Target, the ribonuclease VapC from Actinomycetota (possibly a single domain): MGGHEARTTGHARRSRDVTLDRALLDTAVFVYAVGADHPYRDPCRALLDPDALDAYGGEASVQAIQELLHQRTRRTSDRRAAADTALAMAELCPLHDLTTADLRRGLRLFQQHASLNGRDALHAATALNRGIPTIISPDPDLDHIDGLQRVDPIAAARMLHEP

Starting design, a 93-residue minibinder: PPPKEGYNPEAARRNRELLRRITAELEALRAEQAKHDVDPAFAFILELLPAAGRFIQRLLDEGEPSAVVDYFLSRDQRILAAYKRAFAGFLAQ

The two are predicted to dock like this:
Amino acid sequence: MGGHEARTTGHARRSRDVTLDRALLDTAVFVYAVGADHPYRDPCRALLDPDALDAYGGEASVQAIQELLHQRTRRTSDRRAAADTALAMAELCPLHDLTTADLRRGLRLFQQHASLNGRDALHAATALNRGIPTIISPDPDLDHIDGLQRVDPIAAARMLHEP
Amino acid sequence: PPPKEGYNPEAARRNRELLRRITAELEALRAEQAKHDVDPAFAFILELLPAAGRFIQRLLDEGEPSAVVDYFLSRDQRILAAYKRAFAGFLAQ
Repeated sequence: MGGHEARTTGHARRSRDVTLDRALLDTAVFVYAVGADHPYRDPCRALLDPDALDAYGGEASVQAIQELLHQRTRRTSDRRAAADTALAMAELCPLHDLTTADLRRGLRLFQQHASLNGRDALHAATALNRGIPTIISPDPDLDHIDGLQRVDPIAAARMLHEP
Repeated sequence: PPPKEGYNPEAARRNRELLRRITAELEALRAEQAKHDVDPAFAFILELLPAAGRFIQRLLDEGEPSAVVDYFLSRDQRILAAYKRAFAGFLAQ
């Protein structure tokens, strides 16, 4: 909890000052960013901008990259291109391993939340086990998990930039 | 503004030169990519690097610690390497 910058003594706030403080990006952010035109594409691309990633503290999991690989393989039927895309996306931000502790917590979340699928339960567990307070996801099934706030990708992108 | 603690002028000069080289390589790669009908995912990867370069230039101009600049330059180099592997793979099909 080291020093913080004083912002009240006559200094203008920078326009890229964001309220997010570490956020886990679910698979959908990567899928929309690399995919066809869609209302989520440009917001997700903005969230993957390297300057933005550093500013809000964007992080991801190896699970998200594995899920991206699967989705791209199905969409393109091109194993080489799918793997190359996944590898490039894996370099954008800190990437968390999936651990046995994540699995155990994810299974408990799955049991506790009737609408939560197994993949989302593991994403939620990954965030919770690392003290990451936010998950960026379009899936409202990640709402109402104690200790975790879901932010929609469009809302998250708006929080990065003023129009 | 005065340099921050951890600023090293020799490292900053080397990093400015490296950034210039990366920027020139990006311009060449964009020109080469434009000759092809590439997968949108592949094109998006190349679009990430100009914004990253502007960010690093700002860090250098503000006299940020050289280790911080090194970190972001290293990330940009890894993204660039991944792009080049993907593009080579695209051309091989």

The site is mostly helical and combines nonpolar and charged surfaces. On binder helix 2, Phe44 rests against target Ala33, Val34, Arg45, Leu48 and Met89, while binder Ile45 and Leu48 meet target Ala88 and Leu92. Helix 3 runs past target Asp84, Ala88 and Glu91. Binder Asp39, Arg58, Glu62 and Arg78 form salt bridges with target Arg72, Asp51, Arg14 and Glu91, respectively.

All structures and binding changes described here are computational predictions, not observations. Each step mutates the binder and is compared with the running best, initially the starting design.

## Step 1: Ala51Glu + Ile79Glu

Ala51Glu + Ile79Glu underperforms the starting design in silico by a wide margin and is dropped. Originally, binder Ala51 only grazes target Asp49, and binder Ile79 lies against target Glu91. The variant cannot be placed reliably on the target, so its contacts are unknown. Both mutations put negative charge near acidic target residues, which makes repulsion a plausible cause, but their effects cannot be separated.

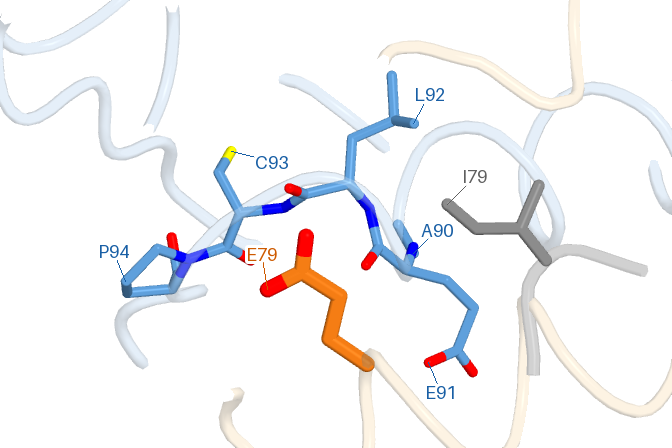
Ile79Glu is overlaid on the earlier pose near target Glu91 and Leu92, with the old side chain gray, the new one orange and target residues blue. Here and below, any dashes link polar atoms that lie close in one sampled model; some don't hold up in repeat predictions, and the text doesn't count them.

## Step 2: Ala86Leu

Ala86Leu is favored by the calculation and becomes the running best. The alanine on helix 3 touches target Asp84; leucine keeps that contact and also reaches target Ala81. The longer nonpolar side chain probably helps by covering more of the target helix.

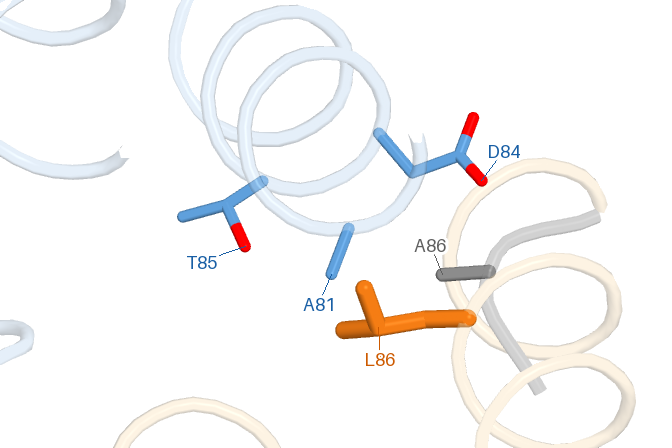
Ala86Leu is shown beside target Ala81, Asp84 and Thr85.

## Step 3: Phe42Met

Phe42Met greatly outperforms the running best in silico and is carried forward. Neither residue at this helix 2 position has a lasting contact with the target, but the neighbors change. The backbone of binder Pro40 gains a hydrogen bond to target Arg45, and binder Ala41 gains a backbone-to-backbone hydrogen bond with target Val34, while binder Phe44 loses touch with that valine. Replacing a rigid ring with a flexible chain may let the start of the helix settle more snugly against the target.

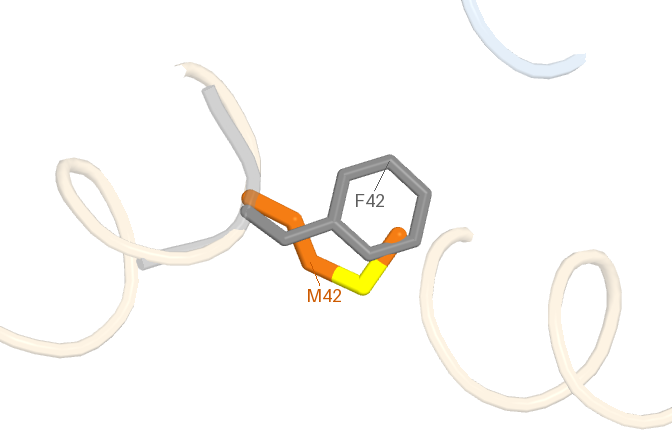
Phe42Met is shown with no target residue near enough to draw.

## Step 4: Asp70Glu + Tyr71Asp

The calculation favors Asp70Glu + Tyr71Asp, and both mutations join the running best. These helix 3 positions make no persistent target contact before or after. The pair lengthens an acidic side chain and trades an aromatic ring for another negative charge, but the contacts do not explain the gain.

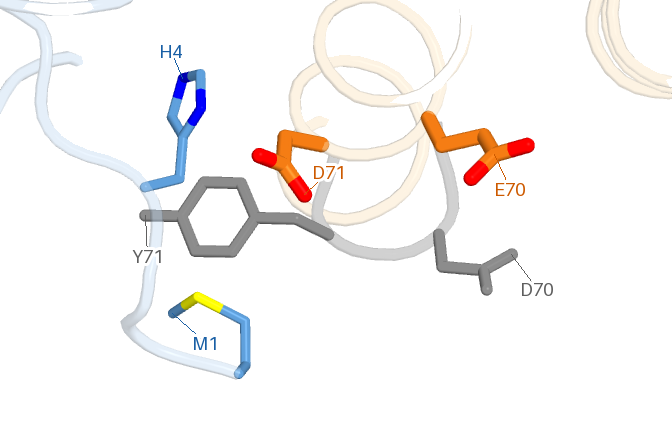
Asp70Glu + Tyr71Asp is shown with target Met1 and His4.

## Step 5: Ala34Ser

Ala34Ser performs about the same as the running best in silico and is not kept. It adds a hydroxyl on helix 1, where neither side chain engages the target steadily.

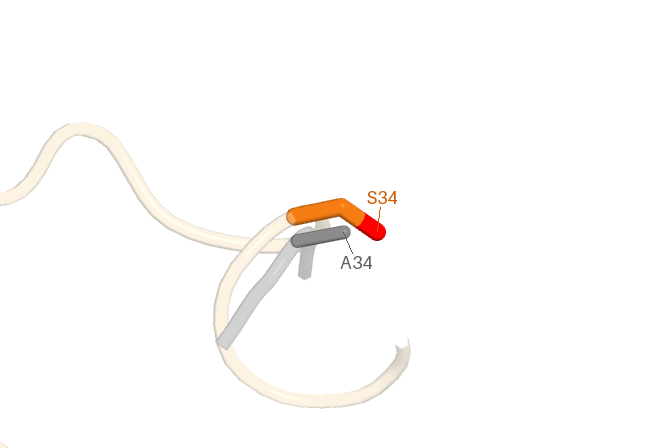
Ala34Ser is shown without target residues, none being close by.

## Step 6: Ala41Phe

Ala41Phe is strongly disfavored by the calculation, so alanine stays. Near the start of helix 2, the alanine both touches target Val34 and shares a backbone hydrogen bond with it. Phenylalanine still touches the valine and extends to target Thr85 and Met89, but the hydrogen bond disappears and the binder shifts. Binder Ile45 leaves target Thr85 and Ala88, and binder Phe55 leaves target Pro50. The ring appears too bulky for this close approach, gaining its own contacts at the expense of others along the helix.

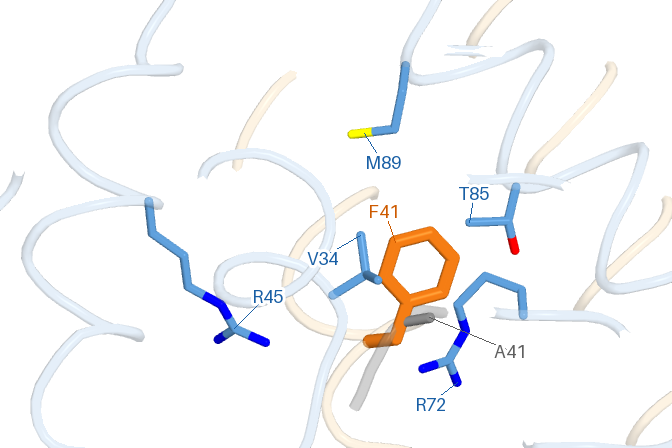
Ala41Phe is shown among target Val34, Arg45, Arg72, Thr85 and Met89.

## Step 7: Ile45His + Arg75His

Ile45His + Arg75His underperforms severely in silico and is discarded. In the running best, Ile45 on helix 2 sits against target Thr85 and Ala88, while Arg75 on helix 3 lies along target Glu91 and hydrogen-bonds to the backbone of target Leu92. Neither histidine maintains a target contact. The binder moves, and its Ala41 and Ala52 lose their packing against target Val34 and Pro50, respectively. Histidine probably supplies neither the nonpolar surface of isoleucine nor the reach of arginine, although either mutation could account for most of the loss.

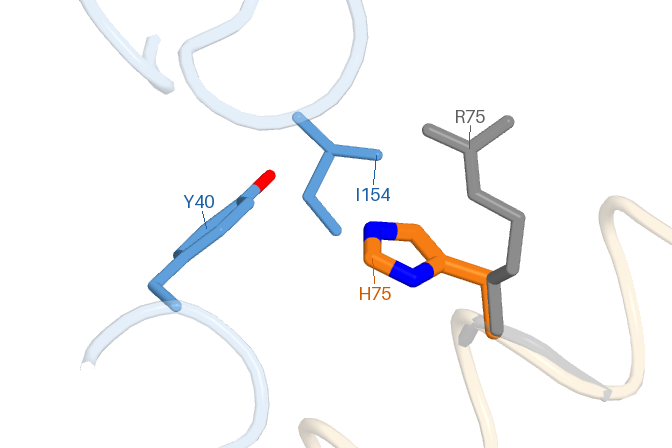
Arg75His is shown near target Tyr40 and Ile154, with the old binder overlaid on the new pose.

## Step 8: Ala12Ser

The calculation is essentially indifferent to Ala12Ser, and the running best stands. As in the earlier alanine-to-serine exchange on helix 1, neither residue has a stable partner on the target.

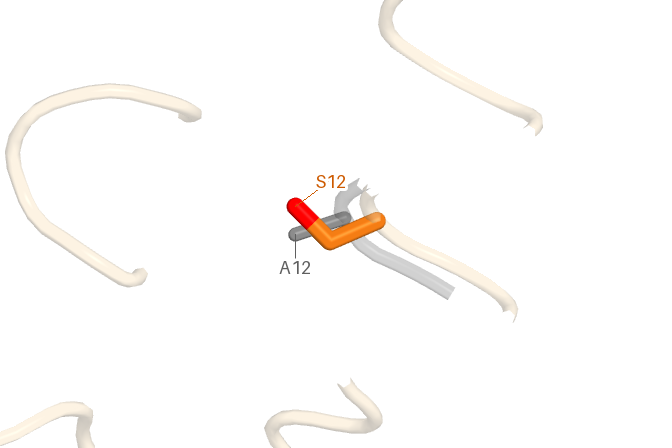
Ala12Ser is shown with no target residue in drawing range.

## Step 9: Pro1Met + Asp71Glu

Pro1Met + Asp71Glu comes out roughly level in silico and is not adopted. Neither the binder's N-terminal residue nor position 71 on helix 3 contacts the target consistently in either design, and glutamate preserves the negative charge. Binder Ile79 picks up a contact with target Ala88, with no clear predicted benefit.

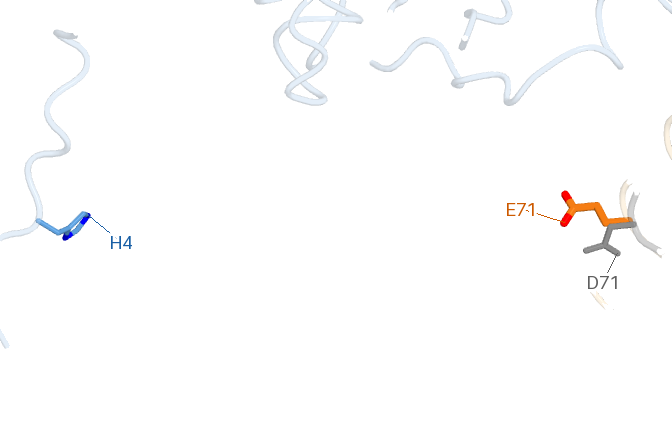
Asp71Glu is shown near target His4.

## Step 10: Pro50Phe + Ser74Ala + Phe87Leu

Pro50Phe + Ser74Ala + Phe87Leu outperforms the running best in silico, and all three mutations are retained. Binder position 50 is on helix 2 and the others are on helix 3; none holds a target contact before or after. Elsewhere, binder Ile79 gains target Ala88 and binder Ala82 gains target Asp84, while binder Ala52 loses target Pro50. Proline disrupts helical hydrogen bonding, and alanine suits a helix better than serine, so better-formed helices are one possible explanation. No single mutation can be credited.

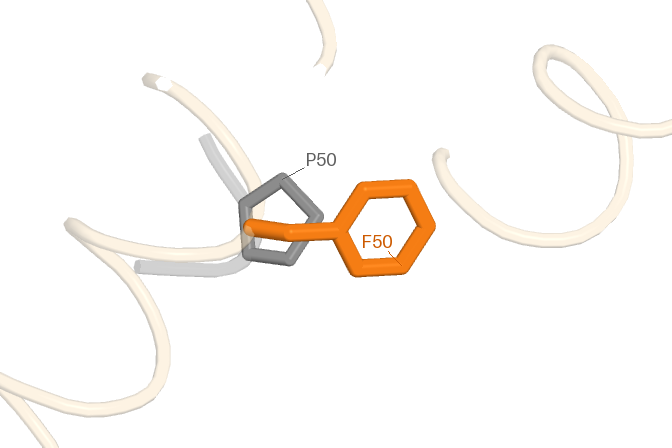
Binder Pro50Phe is shown with no target residue close enough to include.

## Step 11: Ala82Ser

Ala82Ser is neither favored nor disfavored by the calculation, and alanine remains. On helix 3, serine keeps the contact with target Asp84 and adds target Ala88, while binder Pro40 comes to touch target Gly35. There seems to be room for a hydroxyl, but the added contacts bring no evident advantage.

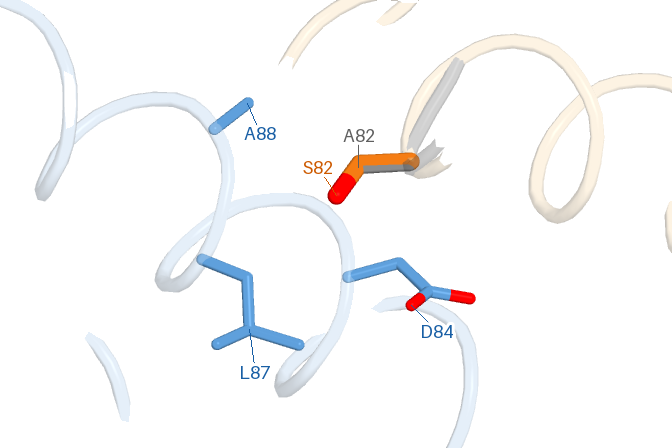
Ala82Ser is shown beside target Asp84, Leu87 and Ala88.

## Step 12: Leu86Ile

Leu86Ile roughly matches the running best in silico and is not taken forward. Isoleucine still meets target Asp84 but no longer reaches target Ala81. This qualifies the reading of step 2: the advantage over alanine may come from a larger nonpolar side chain in general, since the contact with target Ala81 can go at little predicted cost.

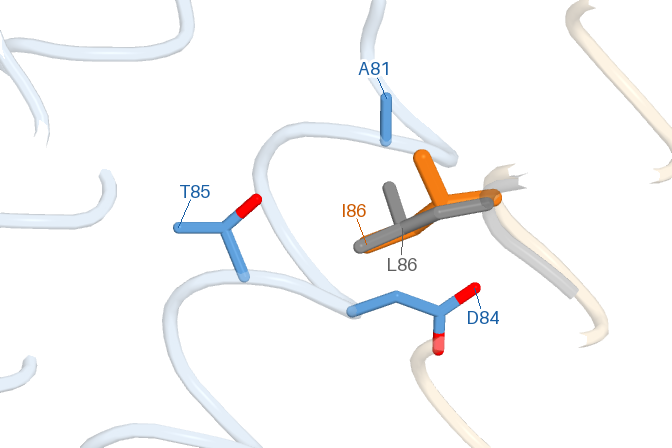
Leu86Ile is shown with target Ala81, Asp84 and Thr85.

## Step 13: Ile45Val

With Ile45Val, the calculated outcome hardly moves, and isoleucine is retained. Isoleucine spans target Thr85, Ala88 and Met89, whereas the shorter valine touches only Ala88. Binder Arg75 also loses a hydrogen bond, which in the running best goes to the backbone of target Glu91. A smaller branched, nonpolar residue apparently suffices at binder position 45.

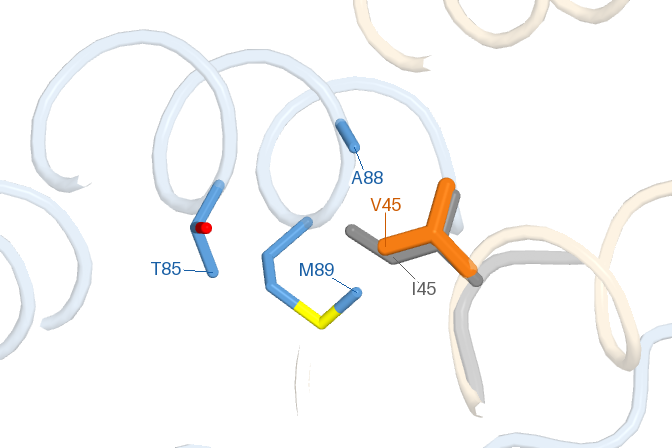
Ile45Val is shown against target Thr85, Ala88 and Met89.

## Step 14: Ala41Lys + Arg85Phe

The calculation heavily disfavors Ala41Lys + Arg85Phe, leaving the running best in place. Lysine touches target Val34 and Thr85, but it lacks alanine's backbone hydrogen bond to the valine and brings positive charge close to target Arg72. The salt bridge from binder Asp39 to that arginine is lost, as are the hydrogen bond from binder Pro40 to target Arg45 and the contact of binder Ile45 with target Thr85.

On helix 3, binder Arg85 lies against target Asp84 and forms a salt bridge with it, whereas phenylalanine merely brushes it. A new contact between binder Ala82 and target Ala88 does not compensate. Crowding at binder position 41 would fit both this result and step 6, but the charge changes may also contribute.

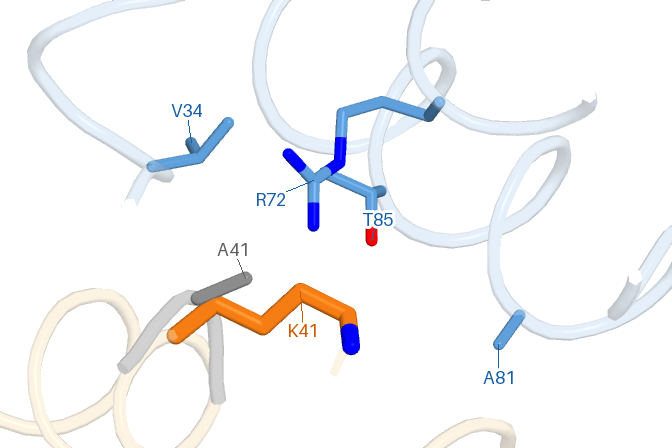
Ala41Lys is shown among target Val34, Arg72, Ala81 and Thr85.

## Step 15: Leu48Phe

Leu48Phe is on a par with the running best in silico and is not kept. The leucine on helix 2 contacts target Leu92, and phenylalanine adds target Pro50. Binder Phe44 gains target Leu92 but loses target Ala33, and binder Ala82 gains target Ala88. The hydrogen bond from binder Arg75 moves from the backbone of target Glu91 to that of Leu92, while the one between binder Pro40 and target Arg45 disappears. This nonpolar patch seems to accommodate a ring, with gains and losses roughly cancelling.

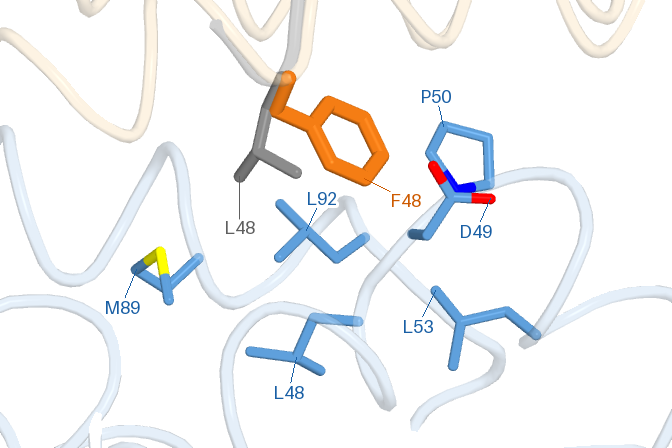
Binder Leu48Phe is shown with target residues including Leu48, Pro50, Met89 and Leu92.

## Step 16: Glu47Asp

Glu47Asp makes little difference to the calculation, so glutamate stays. This helix 2 residue only skims target Arg45, and the shorter aspartate has no sustained contact. So marginal an interaction probably contributes little.

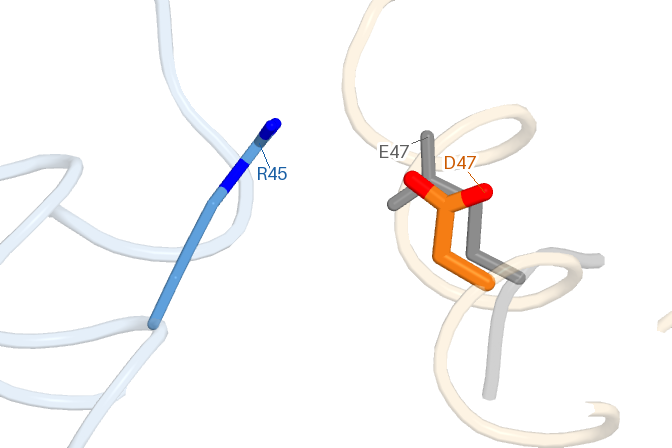
Glu47Asp is shown near target Arg45.

## The final design and the site

The overall best is the design from step 10: PPPKEGYNPEAARRNRELLRRITAELEALRAEQAKHDVDPAMAFILELLFAAGRFIQRLLDEGEPSAVVEDFLARDQRILAAYKRLLAGFLAQ

It carries Phe42Met + Pro50Phe + Asp70Glu + Tyr71Asp + Ser74Ala + Ala86Leu + Phe87Leu. It far outperforms the starting design in silico, and its interface is predicted with confidence. Of the mutated residues, only Leu86 contacts the target steadily.

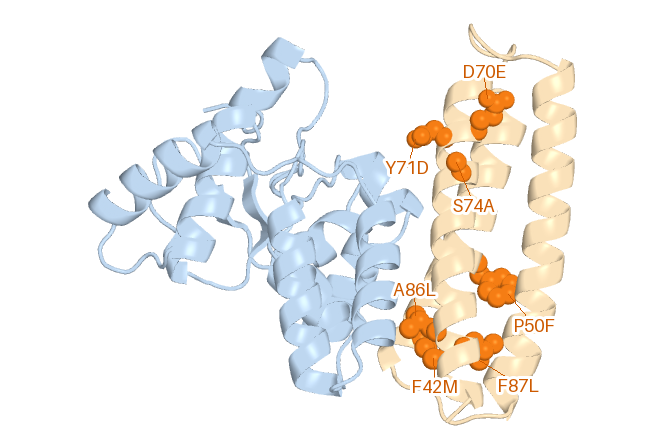
The final complex is shown with the target pale blue, the binder pale orange and the side chains that differ from the start as orange spheres.

The predictions favor a nonpolar face on binder helix 2. Phe44 covers target Ala33, Arg45, Leu48 and Met89. Binder position 45 takes isoleucine or valine against target Ala88, and position 48 takes leucine or phenylalanine against target Leu92. Further along, binder Ala51 and Phe55 meet target Pro50. At the start of the helix, a small alanine at 41 and methionine in place of phenylalanine at 42 are favored, a combination that accompanies backbone hydrogen bonds to target Val34 and Arg45.

On helix 3, the favored pattern is Ile79 against target Ala88 and Glu91, with alanine or serine at binder position 82 and leucine or isoleucine at 86, both over target Asp84. Complementary charges border this packing: binder Asp39 pairs with target Arg72, and binder Arg58, Arg78 and Arg85 pair with target Asp51, Glu91 and Asp84, respectively. Binder Arg75 reaches the target backbone.

The clearest thing to avoid is bulk at binder position 41. On the less direct evidence of paired mutations, the predictions also disfavor acidic residues at binder positions 51 and 79, histidines at 45 and 75, and loss of the arginine at 85. Extra contacts alone do not ensure better predicted binding, and positions outside the interface deserve attention because they may alter how the helices meet the target.